The target is an integral membrane sensor signal transduction histidine kinase from Enterobacteriaceae.

Target sequence: MLEELSLHEALHHLVNEFAFAERGIRCHFDYRLPTPPESETLVFTLYRLLQELLNNVCKHANASEVTILLCQRHARLYLEVHDNGSGISPQQQPGFGIQGMRERVSALGGELTLESLPGTRVIVNLPTNLQQTPL

Starting nanobody, numbered sequentially along the chain: DVQLQESGGGLVQAGGSLRLSCAASGSIDDLFAMGWWRQAPGKEREFVARISVEDRIELADSVKGRFTISIDSAENTLALQMNRLKPEDTAVYYCFAVSSGLYWGQGTQVTVSS

A model of the two together, with the target as the first chain:
Amino acid sequence: MLEELSLHEALHHLVNEFAFAERGIRCHFDYRLPTPPESETLVFTLYRLLQELLNNVCKHANASEVTILLCQRHARLYLEVHDNGSGISPQQQPGFGIQGMRERVSALGGELTLESLPGTRVIVNLPTNLQQTPL
Amino acid sequence: DVQLQESGGGLVQAGGSLRLSCAASGSIDDLFAMGWWRQAPGKEREFVARISVEDRIELADSVKGRFTISIDSAENTLALQMNRLKPEDTAVYYCFAVSSGLYWGQGTQVTVSS
Repeated sequence: MLEELSLHEALHHLVNEFAFAERGIRCHFDYRLPTPPESETLVFTLYRLLQELLNNVCKHANASEVTILLCQRHARLYLEVHDNGSGISPQQQPGFGIQGMRERVSALGGELTLESLPGTRVIVNLPTNLQQTPL
Repeated sequence: DVQLQESGGGLVQAGGSLRLSCAASGSIDDLFAMGWWRQAPGKEREFVARISVEDRIELADSVKGRFTISIDSAENTLALQMNRLKPEDTAVYYCFAVSSGLYWGQGTQVTVSS
């Protein structure tokens, strides 16, 4: 899939697979990368992170809106997923895979930030020039 | 890392105004968003306002129409203009910033007397 599509097309496809409109959720995807990342690892990581984050949105049946922003600021990429649901506390994280995502992001030199209220907001940043740390 | 210093808190009568400031310093090239949370005695922290570098502003329903958030990009200074203050606005106000991580200030006390 990713080898045959641009990152933008692949992520758009992924978002459509969730069928948010059928779930009563208005979804807005704002893709602002001037150029796609060159690293295959970064591309796959962004795809998997978005997939996991959107799964979490669907688990919050109270949301009526979700926004997705992918942008670049200086040497870092930012992926933000924000819903207007009831929010989740850090203590609820085991069922949502937050720690696993944080570990994968940290291994690539990034950081995962969780803001509760209003709704749930997850912000992932990753360096555009990956310095991969061996596992 | 990012260091945040709040100022502008104090005692004000209900109906009055205060302007809070938060200066950001340190590793701020990657600054993505800044905002305010508050915590009243015996209560949990409550979101107040957030502004991102993508020009997105969010305000808690309880402060919409009374509070305004802005950022001076040249000075990396966040401001919260608080008008028509109510006793319910009494709290410690914490500045936060999102950049390479999530950073918090030490807080500034706002007290609104009736």

All structures and binding outcomes here are computed predictions, not laboratory measurements.

## Positions 30 and 56

What happens with the nanobody swaps D30G and R56E? In CDR1, Asp30 rests against target Arg76 and hydrogen-bonds through backbone to Tyr78; in CDR2, Arg56 forms a salt bridge with target Glu80. Predicted binding is sharply reduced, and no reliable pose emerges. Glycine may loosen the loop, or glutamate may repel Glu80.

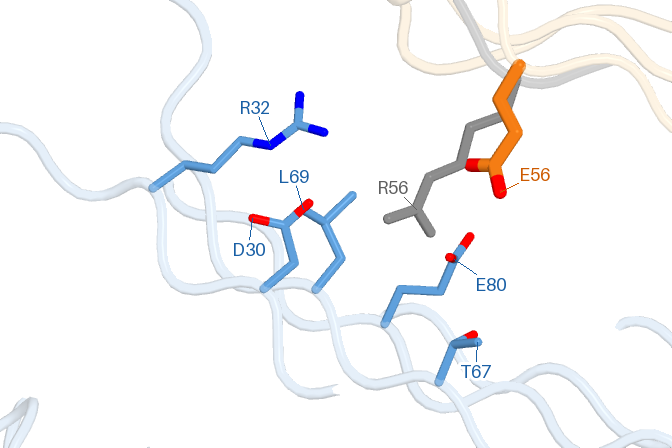
R56E is overlaid on the parent's pose near target Arg32 and Glu80, with the old side chain gray, the new one orange and target residues blue. Dashes in these pictures mark polar contacts in a single prediction; only those that persist from model to model count as bonds in the text.

## Positions 29 and 50

How does D29L with R50V fare? Asp29 makes a backbone hydrogen bond to target His74, while CDR2's Arg50 pairs with target Glu80 and Glu115 despite lying against Arg121. The design ranks far lower, and its placement is uncertain. Losing two salt bridges is a plausible cause, though D29L may contribute.

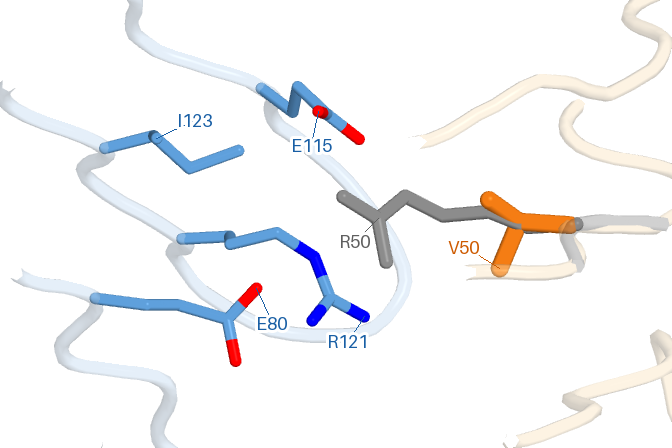
R50V is overlaid on the parent's pose near target Glu80, Glu115 and Arg121.

## Position 32

What does F32L do? CDR1's Phe32 lies across target Leu69, Tyr78, Glu80 and Ile123. The swap is predicted to impair binding severely, leaving no dependable pose. Leucine probably covers this largely hydrophobic strand surface less well than a flat ring.

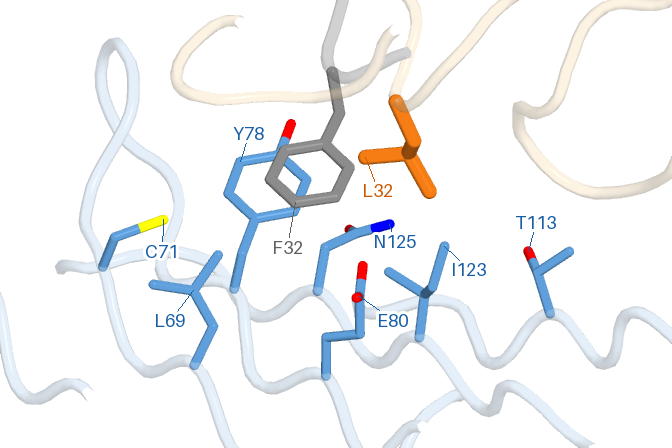
F32L is shown with target Leu69, Tyr78, Glu80 and Ile123.

## Positions 54 and 101

What comes of E54Q with G101T? CDR2's Glu54 forms a salt bridge with target Arg32 and touches Cys71; CDR3's Gly101 only grazes target Glu111 and Thr113. Predicted affinity is lower, and the pose is uncertain. Either the lost charge or a stiffer CDR3 could be responsible.

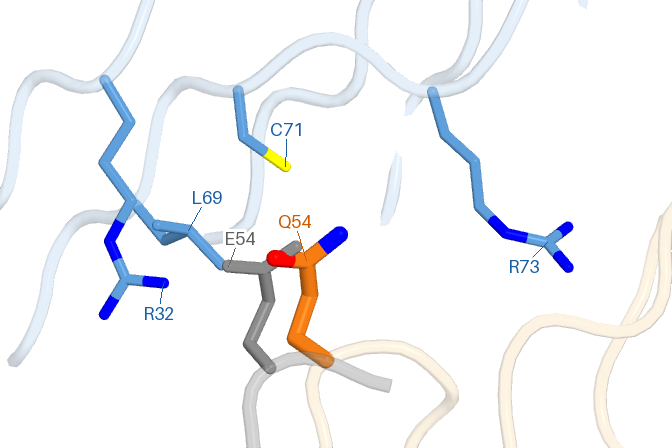
E54Q is shown with target Arg32, Leu69 and Cys71.

## Position 50

What is the effect of R50P? Arg50 bridges target Glu80 and Glu115. This design ranks far lower and cannot be placed with confidence. As with valine, the positive charge is gone, and proline may also distort the nanobody's strand.

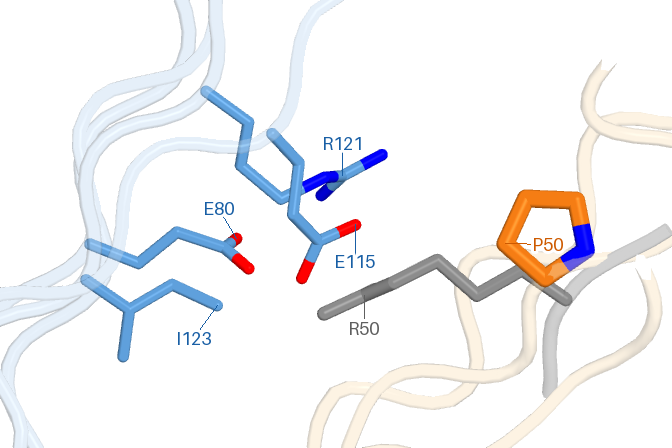
R50P is overlaid on the parent's pose near target Glu80, Glu115 and Arg121.

## Positions 31 and 56

Where do L31I and R56F lead? CDR1's Leu31 has a backbone hydrogen bond to target Arg73, and Arg56 pairs with target Glu80. Predicted binding is reduced. Ile31 keeps its bond, but Phe56 finds no lasting partner, so the missing salt bridge is the likelier cause.

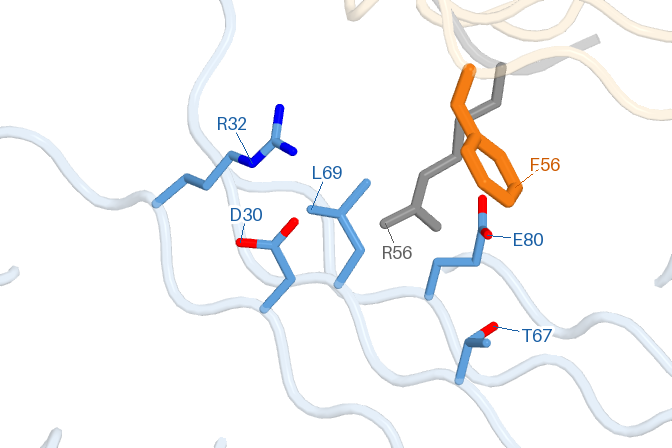
R56F is shown with target Asp30, Arg32 and Glu80.

## Positions 31 and 32

How about L31F with F32Y? Leu31 bonds through backbone to target Arg73, and Phe32 covers target Leu69, Tyr78, Glu80 and Ile123. Together they are predicted to improve binding, and this design becomes the parent sequence.

Both keep those contacts, and Tyr32 adds a hydrogen bond to Glu80. Nanobody Asp30 moves from target Arg76 and Tyr78 to His74, which Asp29 releases, and Ser99 gains a backbone bond to target Tyr78. The new hydroxyl plausibly helps, but neither swap is tested alone.

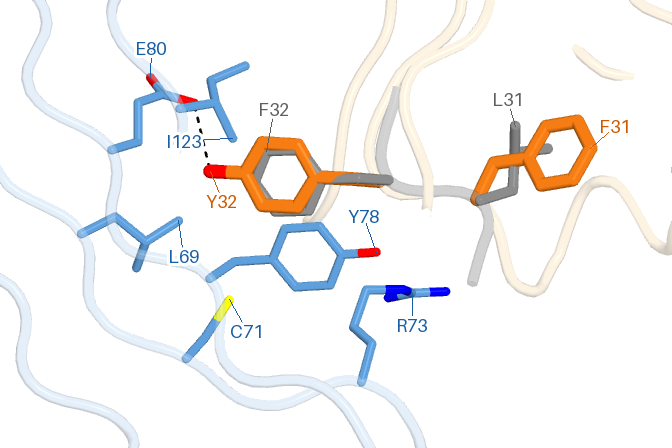
L31F and F32Y are shown with target Arg73, Tyr78, Glu80 and Ile123.

## Position 32

What follows from Y32W? Tyr32 sits on target Leu69, Tyr78 and Ile123 and hydrogen-bonds to Glu80. The design ranks lower than the parent sequence. Tryptophan retains all of this and also reaches target Cys71 and Arg73, so the contacts do not explain the drop.

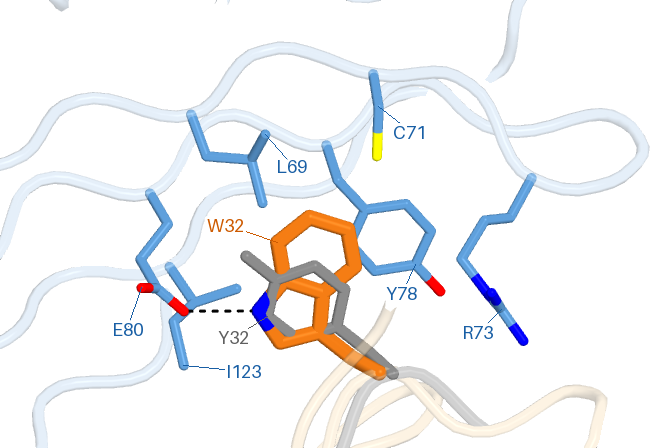
Y32W is shown with target Cys71, Arg73, Tyr78 and Glu80.

## Position 54

What does E54Y change? Glu54 lies against target Arg32, forming a salt bridge. Predicted affinity is much higher, and the swap joins the parent sequence. Tyr54 contacts target Arg32, Leu69 and Cys71, while framework Trp37 regains contact with target Leu117. A ring that lies along arginine and covers its nonpolar neighbors seems worth more than the exposed charge pair.

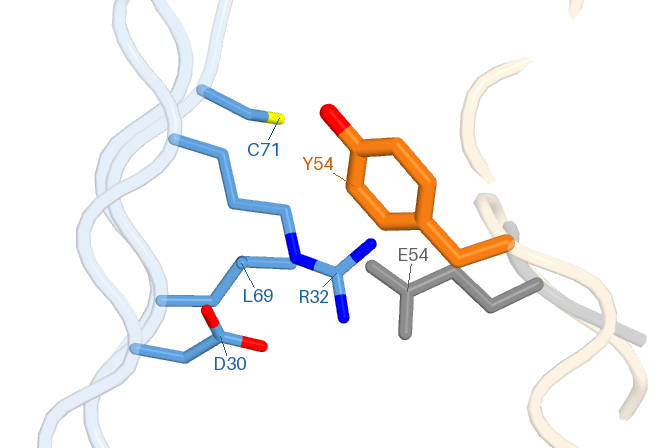
E54Y is shown with target Arg32, Leu69 and Cys71.

## Position 58

And what about E58Y? CDR2's Glu58 forms a salt bridge with target Arg121. Predicted binding is greatly reduced. Tyr58 touches target His82 instead. The acid probably matters because it offsets the repulsion between target Arg121 and nanobody Arg50.

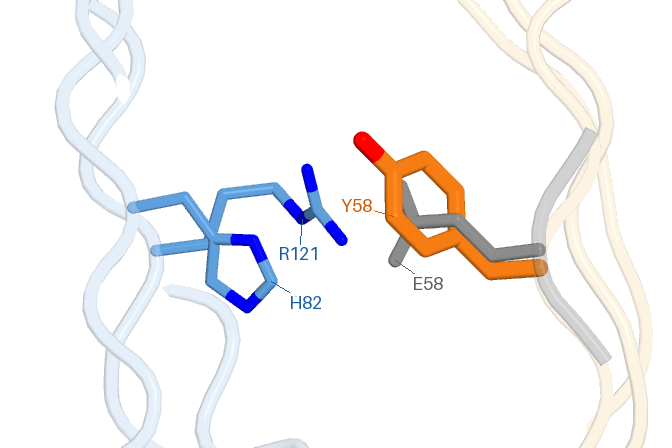
E58Y is shown with target His82 and Arg121.

## Positions 54 and 102

How do Y54Q and L102M perform? Tyr54 covers target Arg32, Leu69 and Cys71, and CDR3's Leu102 rests on target Thr113. The pair ranks far lower. Gln54 hydrogen-bonds to Arg32 but leaves Leu69 and Cys71, while Met102 keeps Thr113 and adds target Glu115. The lost aromatic packing is the likelier culprit.

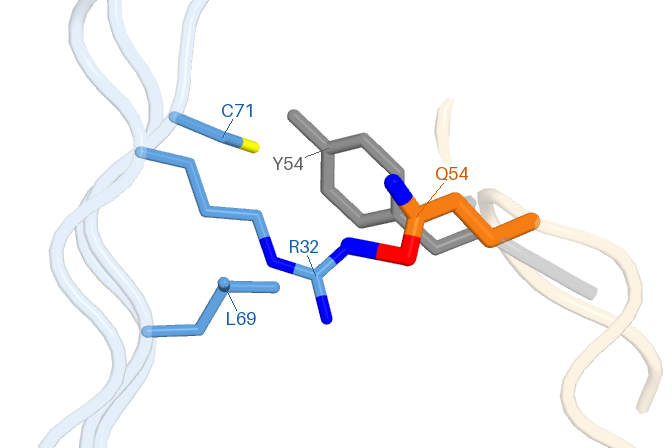
Y54Q is shown with target Arg32, Leu69 and Cys71.

## Positions 54 and 56

What results from Y54E with R56F? Tyr54 spans target Arg32, Leu69 and Cys71, and Arg56 now pairs with the target's Asp30. These swaps are predicted to impair binding heavily. Glu54 recovers its salt bridge but contacts only Arg32, and Phe56 again has no stable contact. Undoing E54Y could account for much of the loss.

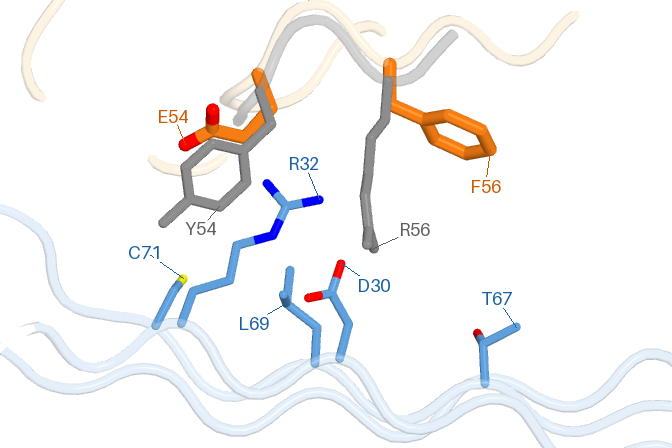
Y54E and R56F are shown with target Asp30, Arg32, Leu69 and Cys71.

## Positions 100 and 102

What do S100L and L102Q bring? In CDR3, Ser100 makes a backbone hydrogen bond to target Asn125, and Leu102 touches target Thr113. Predicted binding is improved, and both swaps enter the parent sequence. Those contacts persist, and Leu100 also leans on target Arg76. Packing along arginine's nonpolar stem may help, though Gln102 could share the credit.

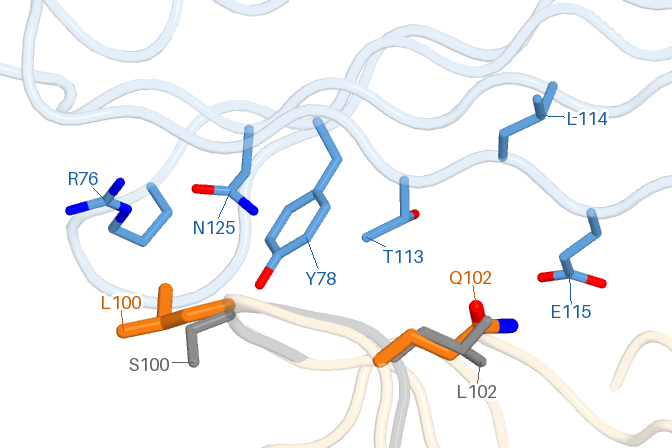
S100L and L102Q are shown with target Arg76, Thr113 and Asn125.

## Position 96

What difference does F96L make? CDR3's Phe96 only brushes target Glu115. Predicted binding is essentially unchanged, so the parent sequence keeps phenylalanine. Leucine makes equally faint contact, suggesting that this position contributes little directly.

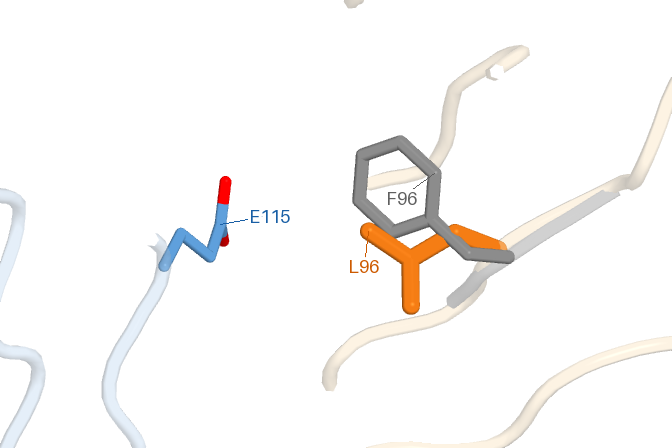
F96L is shown with target Glu115.

## Positions 29 and 54

How does D29Y with Y54L compare? Asp29 now has a backbone bond to target Arg73, and Tyr54 lies on target Arg32, Leu69 and Cys71. Predicted affinity is much lower. Tyr29 preserves the bond, but Leu54 reaches only Arg32. Hydrophobicity without the ring's reach may be insufficient, although D29Y could also play a part.

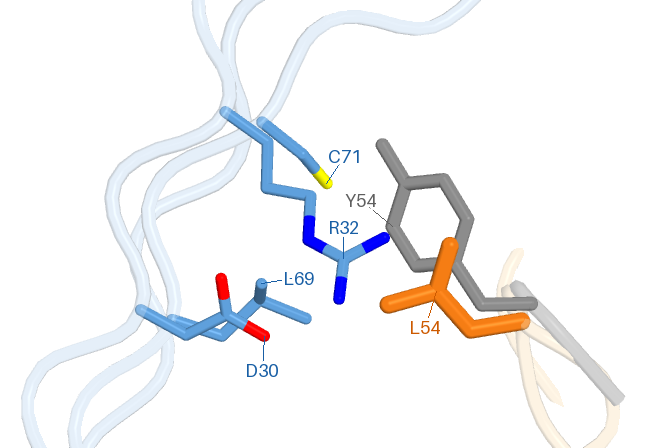
Y54L is shown with target Arg32, Leu69 and Cys71.

## What does this target want from a binder?

The best design carries L31F, F32Y, E54Y, S100L and L102Q. It ranks far higher than the starting nanobody and has a confidently predicted interface.

Final sequence: DVQLQESGGGLVQAGGSLRLSCAASGSIDDFYAMGWWRQAPGKEREFVARISVYDRIELADSVKGRFTISIDSAENTLALQMNRLKPEDTAVYYCFAVSLGQYWGQGTQVTVSS

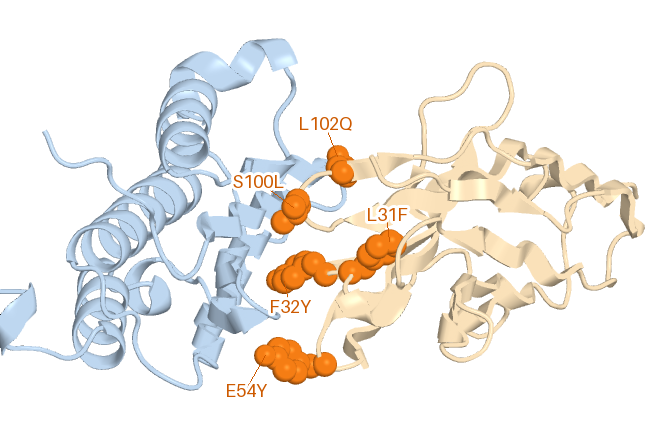
The final complex shows the target in pale blue, the nanobody in pale orange and the changed side chains as orange spheres.

The predictions favor two nanobody tyrosines on the target's strands: Tyr54 over Arg32, Leu69 and Cys71, and Tyr32 over Tyr78 and Ile123, hydrogen-bonded to Glu80. Beside them they favor complementary charges, with Arg50 facing target Glu115, Arg56 facing Glu80 and Glu58 facing Arg121.

At the edges, backbone bonds tie CDR1 to target Arg73 and CDR3 to target Tyr78 and Asn125. Phe31, Leu100 and Gln102 are favored, though only as members of paired swaps, while position 96 tolerates leucine.

The predictions argue against leucine or tryptophan at 32, giving up the ring at 54, and removing the charges at 50, 58 or probably 56. Trading a salt bridge for a ring pays off at 54, where the ring has a nonpolar surface to cover.